Recognition of a chagasin domain by a helical minibinder

The target is a proteinase inhibitor I42 chagasin domain-containing protein from Legionellaceae. Its sequence is: MKVLFSSLLLGFSMMAHANDELSLDVNIKDPSFALSLPANPTTGFQWTVAQYDKNLLTLSASVYEKPKTNLVGAGGVMHFTFVVQKGKVLPEHTQIQLKYARSWEPKSAIVKTVQVNFVR

The site consists mainly of loops, strand residues and a short helical turn. Facing it is a 68-residue minibinder with the starting sequence: QHFSPPYRPAYDVLVEAKKRGVSAKDLKIFFQDIRKFGDPDVVEEIKEIFELVFKDQPEKLKEIFKGQ

The two are predicted to dock like this:
């Protein structure tokens, strides 16, 4: 259940930056996993999944967890859930790229790359 | 970096967007995100901020809120 980065994946303690790489181990016997990232939609920024292997993974859910405070402008957490498609030969790893951007400022996007390692 | 970009109040974001001439289409996307993710009280407060910042551009406001 643990992911690190303040409010990030698995009760995590990190978060990331332009060209950051995150690493996640996924048990091949339970090939469903979540990526959790701090987000504040009142800033105009939104997380999107920019790239992933669509022949291997399905993005099954995108859920925003709102902050516990009622303060206007407080940030929460975006959760993306992925499932490995049935019948696929699992590689040792795959990469997912996420972007945090405003739709009118695509050049200001923060890009995060997650390496997903399939482990036993 | 361990966090999303620094928080900015929605008012400051919208004032800057107005200065830059951000399209009604992009502002509609912004408001739709707020409605999707925000509590109703927060959504209403932010809607009032849109109305305040763009009060001199009523046709733009109409497009931003269209279908809401």
């Amino acid at each position: 259940m643990k992911v690190l980065f303040s409010s990030l994946l698995l009760g995590f303690s990190m978060m990331a930056h332009a060209n950051d790489e995150l690493s996640l181990d996924v048990n091949i016997k339970d090939p469903s996993f979540a990526l959790s990232l701090p987000a504040n939609p009142t800033t105009g920024f939104q997380w999107t999944v920019a790239q992933y292997d669509k022949n291997l993974l399905t993005l099954s859910a995108s859920v925003y967890e709102k902050p516990k405070t009622n303060l206007v402008g407080a940030g929460g957490v975006m959760h993306f859930t992925f499932v490995v498609q049935k019948g696929k030969v699992l590689p040792e790893h795959t990469q997912i790229q996420l972007k945090y951007a405003r739709s009118w400022e695509p050049k200001s996007a923060i890009v995060k790359t997650v390496q997903v390692n399939f482990v036993r | 970096q361990h966090f999303s970009p620094p928080y900015r109040p929605a008012y400051d974001v919208l004032v800057e967007a107005k200065k830059r001439g951000v399209s009604a289409k992009d502002l509609k996307i912004f408001f739709q995100d707020i409605r999707k993710f925000g509590d109703p009280d927060v959504v209403e407060e932010i809607k009032e901020i849109f109305e305040l910042v763009f009060k001199d551009q009523p046709e733009k406001l109409k497009e931003i809120f269209k279908g809401q």

All structures and outcomes are computed rather than measured, so a change in binding means a change in how a model judges the interface. Each design makes one swap in the template, the best variant so far, and only improvements are carried forward.

The first design swaps E to R at position 45, where the binder's third helix rests against target V72. This may leave the binder about as potent as the template. The arginine finds no steady partner, suggesting that the old contact contributes little.

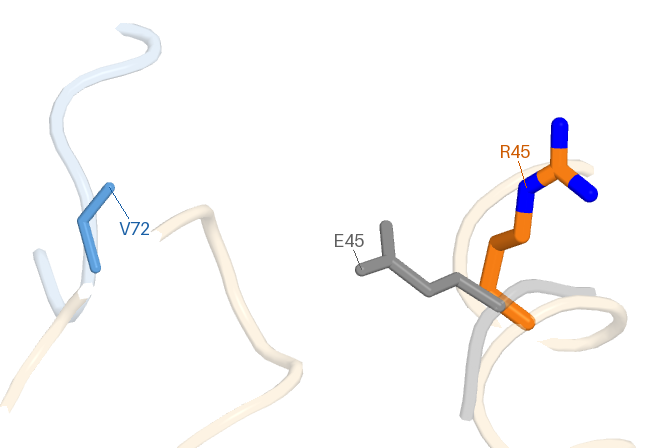
E to R at position 45 near target V72, with the old side chain gray, the new one orange and the target blue. Throughout, dashed lines are the polar contacts of just the one model drawn; only those that persist from model to model count as bonds in the text.

In the second helix, F to S at position 30 replaces a ring lying against target T42, T43, G44 and W104. For predicted binding, this is a step backward. The binder cannot be placed reliably, probably because serine is too small and polar to cover that surface.

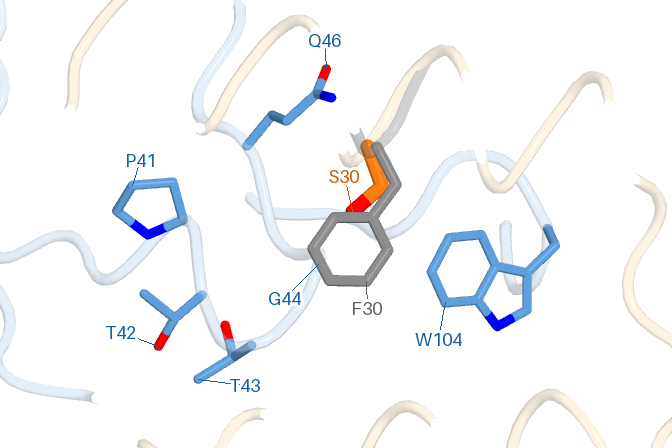
F to S at position 30, with target T42, T43, G44 and W104.

Q to Y at position 1 alters the binder's terminus, which grazes target H17, D20 and K112. Binding is predicted to stay about the same. The tyrosine makes no lasting contact, and the earlier ones appear incidental.

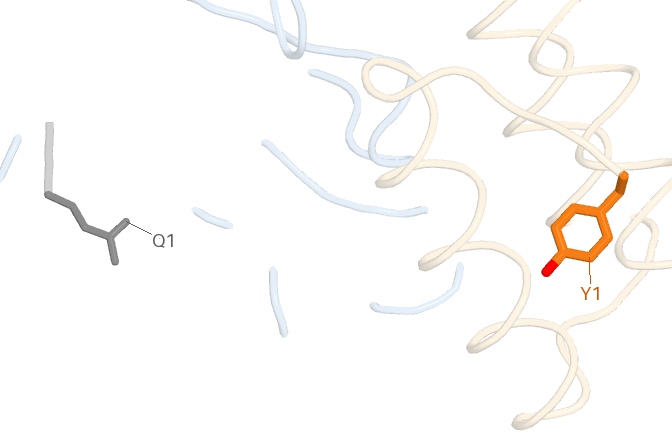
Q to Y at position 1, with the old binder overlaid on the new pose and no target residue close enough to draw.

H to M at position 2 changes the neighboring loop residue, which has no steady target partner. The modelled binder roughly matches the template, presumably because methionine is equally unengaged.

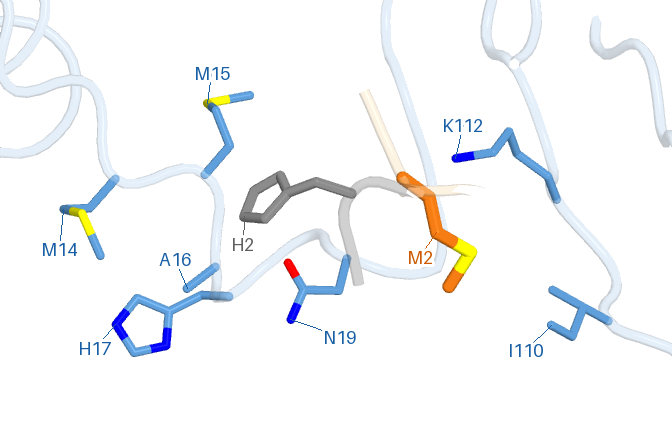
H to M at position 2, with target M14, M15, H17 and K112.

P to Q at position 6 replaces a first-helix proline that makes no consistent target contact. This may render the binder more potent, and the design becomes the template. The pose shifts: binder Q6 meets target V72, binder V13 reaches target R102, and binder I46 leaves target T42. Either the new packing or release from proline's backbone constraint could be responsible.

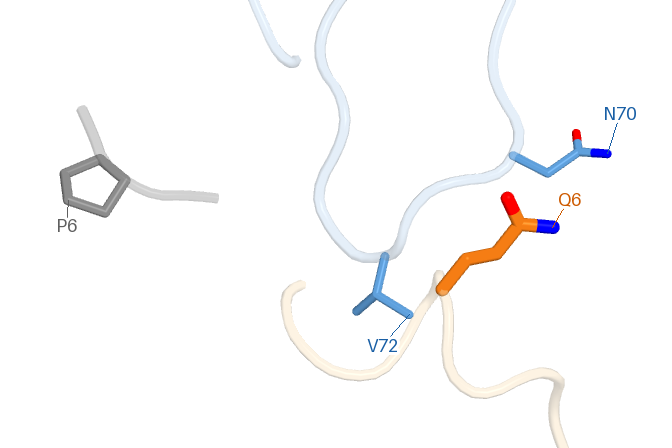
P to Q at position 6 near target N70 and V72, with the old binder overlaid on the new pose.

A turn further along, A to L at position 10 enlarges a residue that just brushes target T42. In terms of computed binding, this is a large step backward. No dependable pose emerges, suggesting too little room for leucine.

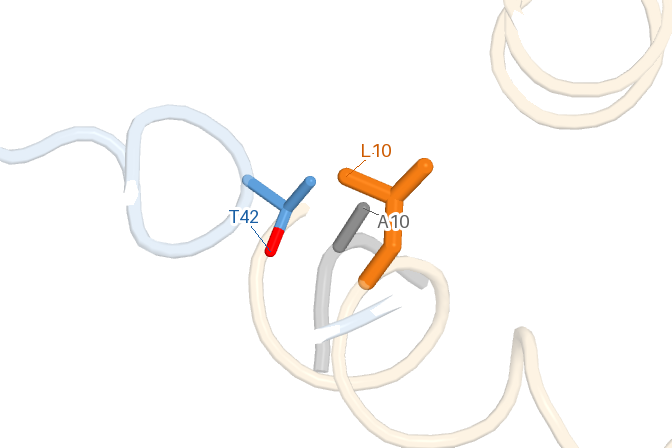
A to L at position 10, with target T42.

D to A at position 26 removes a second-helix carboxylate from a residue that hydrogen-bonds to target S103 and lies against S103 and W104. Binding is predicted to weaken greatly. The binder's placement becomes uncertain, plausibly because a methyl group cannot supply that polar anchor.

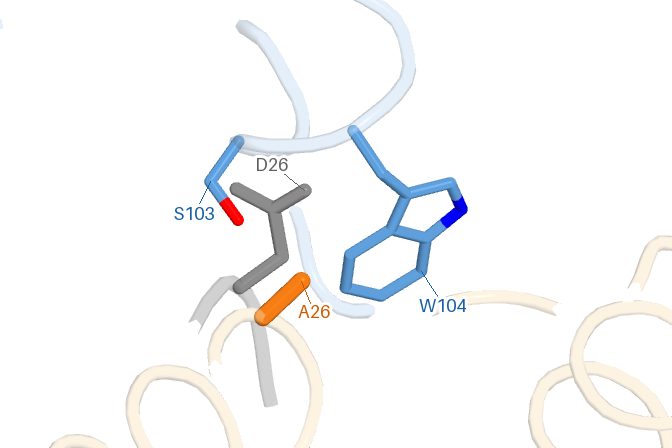
D to A at position 26, with target S103 and W104.

Later in that helix, F to N at position 37 replaces a ring touching target Y64 and M78. This binder is expected to outbind the template and takes its place. The asparagine keeps only target Y64, while binder I46 regains target T42. A smaller residue may let the helices settle better, though the contacts give no clear explanation.

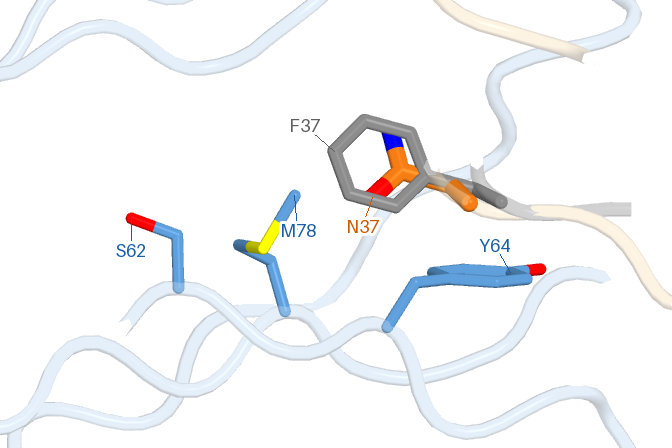
F to N at position 37, with target S62, Y64 and M78.

V to E at position 42 changes a third-helix residue with no regular target partner. The prediction is a far more potent binder, which becomes the template. The glutamate lightly touches target K66, binder A10 forms a backbone-to-backbone hydrogen bond with target T42, and binder N37 reaches target P41, while binder I46 loses target T42. Attraction between opposite charges may help seat the binder on the helical turn.

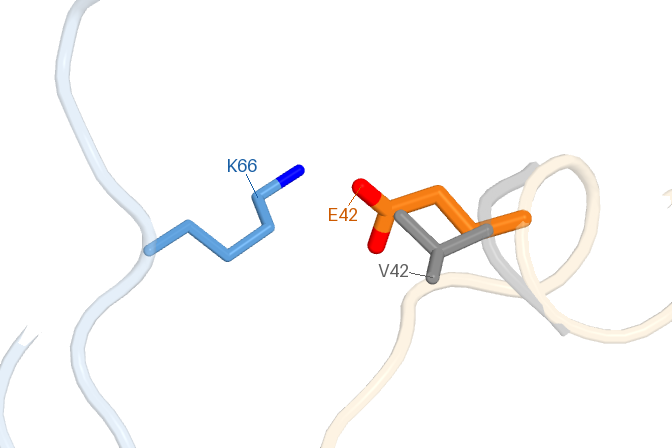
V to E at position 42, with target K66.

Q to V at position 6 replaces the glutamine, now resting on target N70. For modelled binding, this is neither a clear gain nor a loss. Valine only skims target T42, N70, L71 and V72, so the earlier benefit may owe more to removing proline than to adding glutamine.

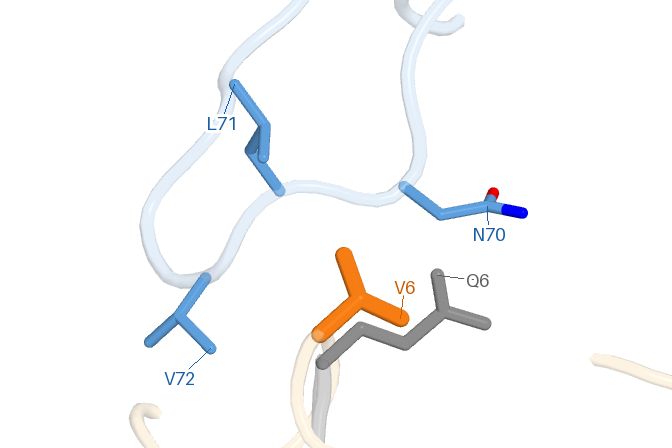
Q to V at position 6, with target N70, L71 and V72.

E to Y at position 42 exchanges the acid beside target K66 for an aromatic ring. The calculation predicts much weaker binding. The tyrosine presses on target T42 and binder D39 packs against target K66, but binder N37 loses target P41. Added packing apparently cannot replace the charge, and the bulk may disturb the fit.

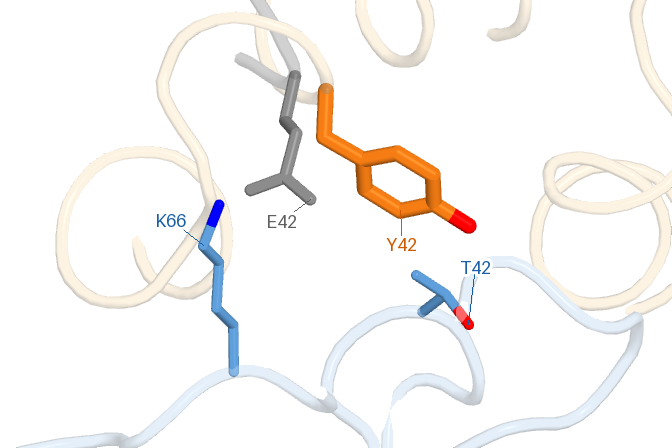
E to Y at position 42, with target T42 and K66.

G to Y at position 38 adds a side chain between the second and third helices, where glycine makes no steady target contact. The binder is predicted to outbind the template, and the swap is kept. The tyrosine lies across target P41, T42, Y64 and K66, while binder P9 meets target T42 and binder E42 settles against target K66. It probably fills vacant space at the interface.

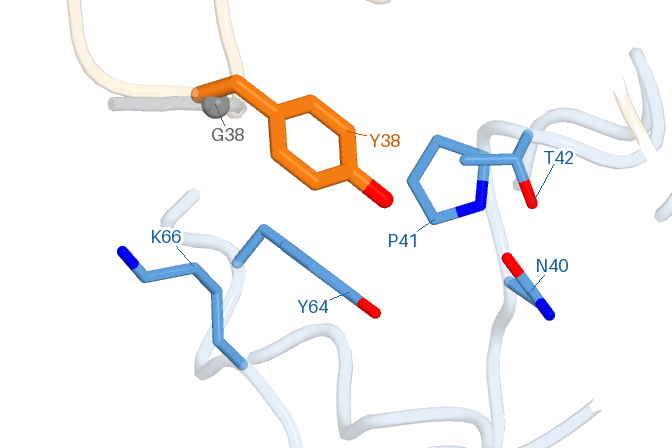
G to Y at position 38, with target P41, T42, Y64 and K66.

Y to L at position 38 trades that broadly contacting ring for a branched chain. The binder may be about equally potent, and the template keeps tyrosine. Leucine only grazes target T42 and Y64, and packing is lost between binder N37 and target P41 and between binder E42 and target K66. Replacing glycine with a substantial side chain may matter more than the ring's particular contacts.

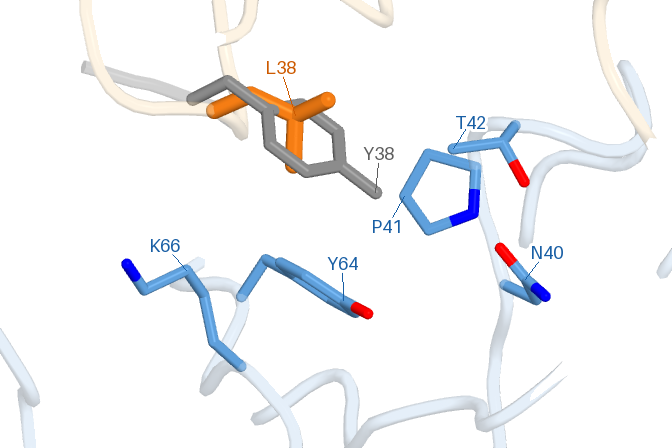
Y to L at position 38, with target P41, T42, Y64 and K66.

V to K at position 15 puts a charge on a first-helix residue that does not engage the target. In predicted binding, this is essentially neutral, probably because lysine also stays out of the interface.

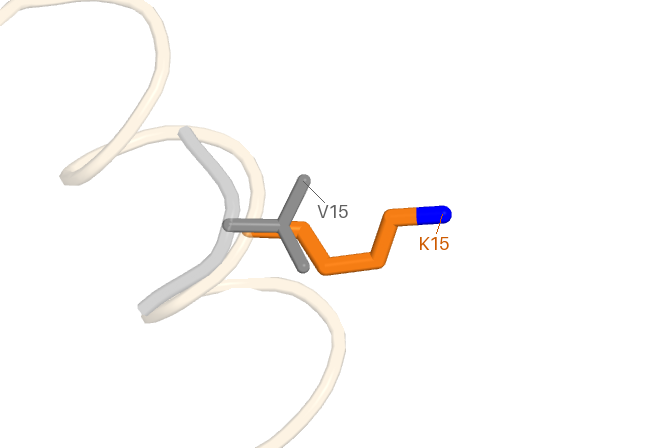
V to K at position 15, with no target residue close enough to draw.

Near the end of that helix, R to H at position 20 replaces an arginine salt-bridged to target E105. Binding is computed to change little. Histidine holds no steady contact, which suggests that this bridge is dispensable.

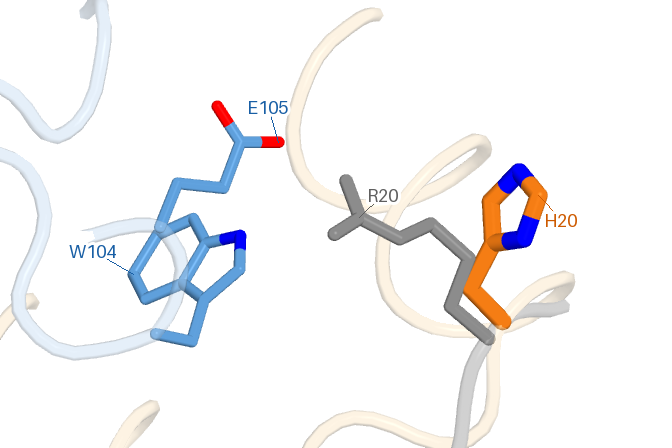
R to H at position 20, with target W104 and E105.

F to G at position 30 removes the side chain now covering target T42, G44 and W104. The modelled binder falls far short of the template and has no reliable placement. As with serine, lost nonpolar packing is the likely cause, and glycine may also loosen the helix.

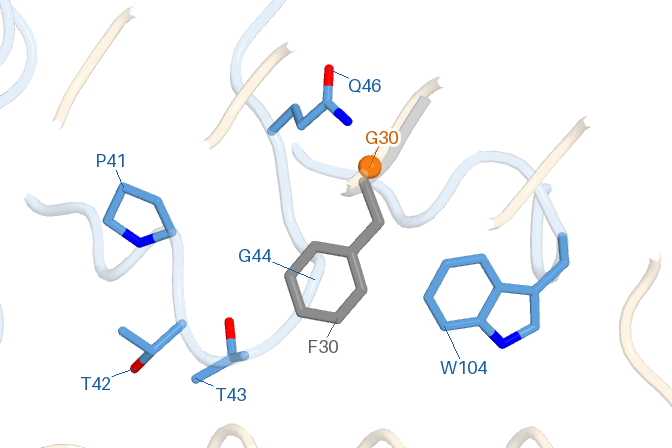
F to G at position 30, overlaid on the earlier pose, with target T42, G44 and W104.

A to K at position 10 lengthens the residue that now nestles against target T42 and hydrogen-bonds to its backbone. This may render the binder far less potent. No convincing pose remains. Since leucine fares similarly, size is a likelier cause than charge.

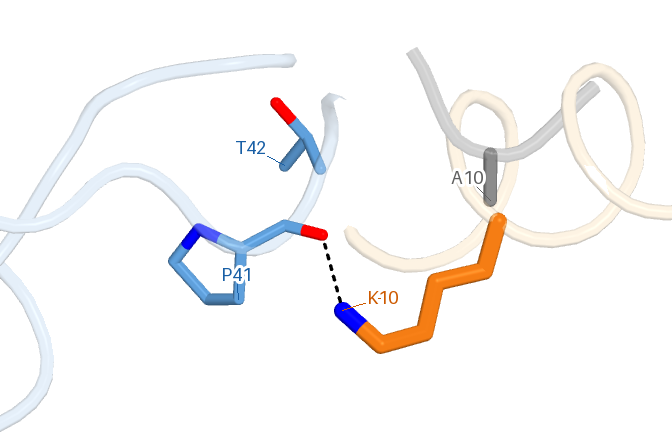
A to K at position 10, with target P41 and T42.

V to L at position 13 extends a first-helix side chain set among target T43, R102 and W104. For predicted binding, this is a setback. Leucine keeps target T43 and W104 but loses R102, suggesting that compact valine fits this junction better.

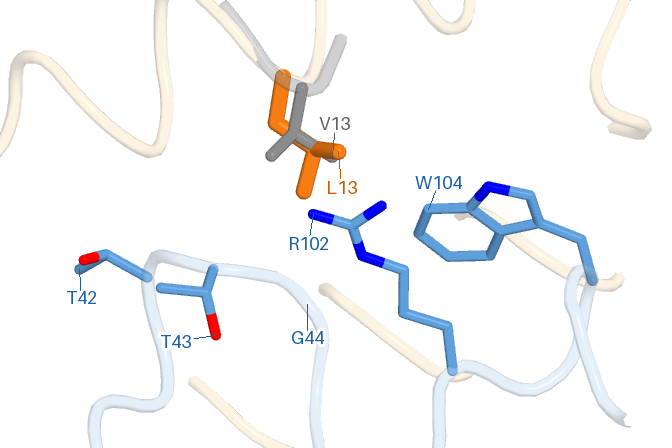
V to L at position 13, with target T43, R102 and W104.

The best design in the series combines P to Q at position 6, F to N at position 37, G to Y at position 38 and V to E at position 42. Its interface is modelled with confidence, and its predicted binding is far better than that of the start. Its sequence is: QHFSPQYRPAYDVLVEAKKRGVSAKDLKIFFQDIRKNYDPDEVEEIKEIFELVFKDQPEKLKEIFKGQ

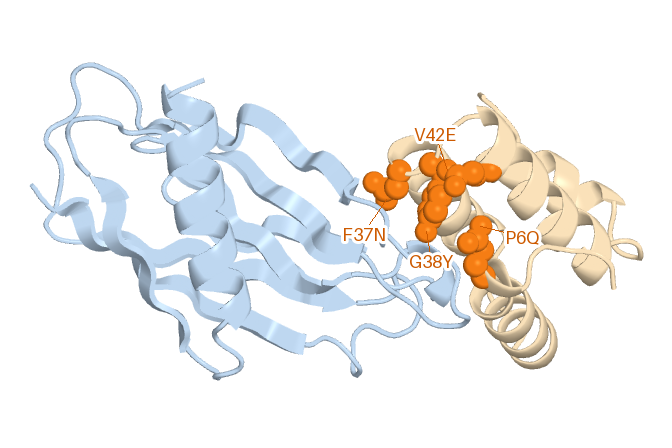
The final complex, with the target pale blue, the binder pale orange and side chains that differ from the start as orange spheres.

The predictions favor a binder that fits closely around the target's P41 to T43 turn and the loop bearing S103 and W104. On the binder, that means a small residue at position 10, compact valine at 13, hydrogen-bonding aspartate at 26 and a large nonpolar ring at 30. Toward target Y64 and K66, they favor asparagine over phenylalanine at binder position 37, tyrosine or leucine at 38, and an acid at 42. Glutamine and valine serve about equally at binder position 6, while positions 1, 2, 15, 20 and 45 tolerate the swaps tried.

The predictions argue against a binder with proline at position 6, added bulk at 10 or 13, trimmed side chains at 26 or 30, glycine at 38, or valine or tyrosine in place of the acid at 42.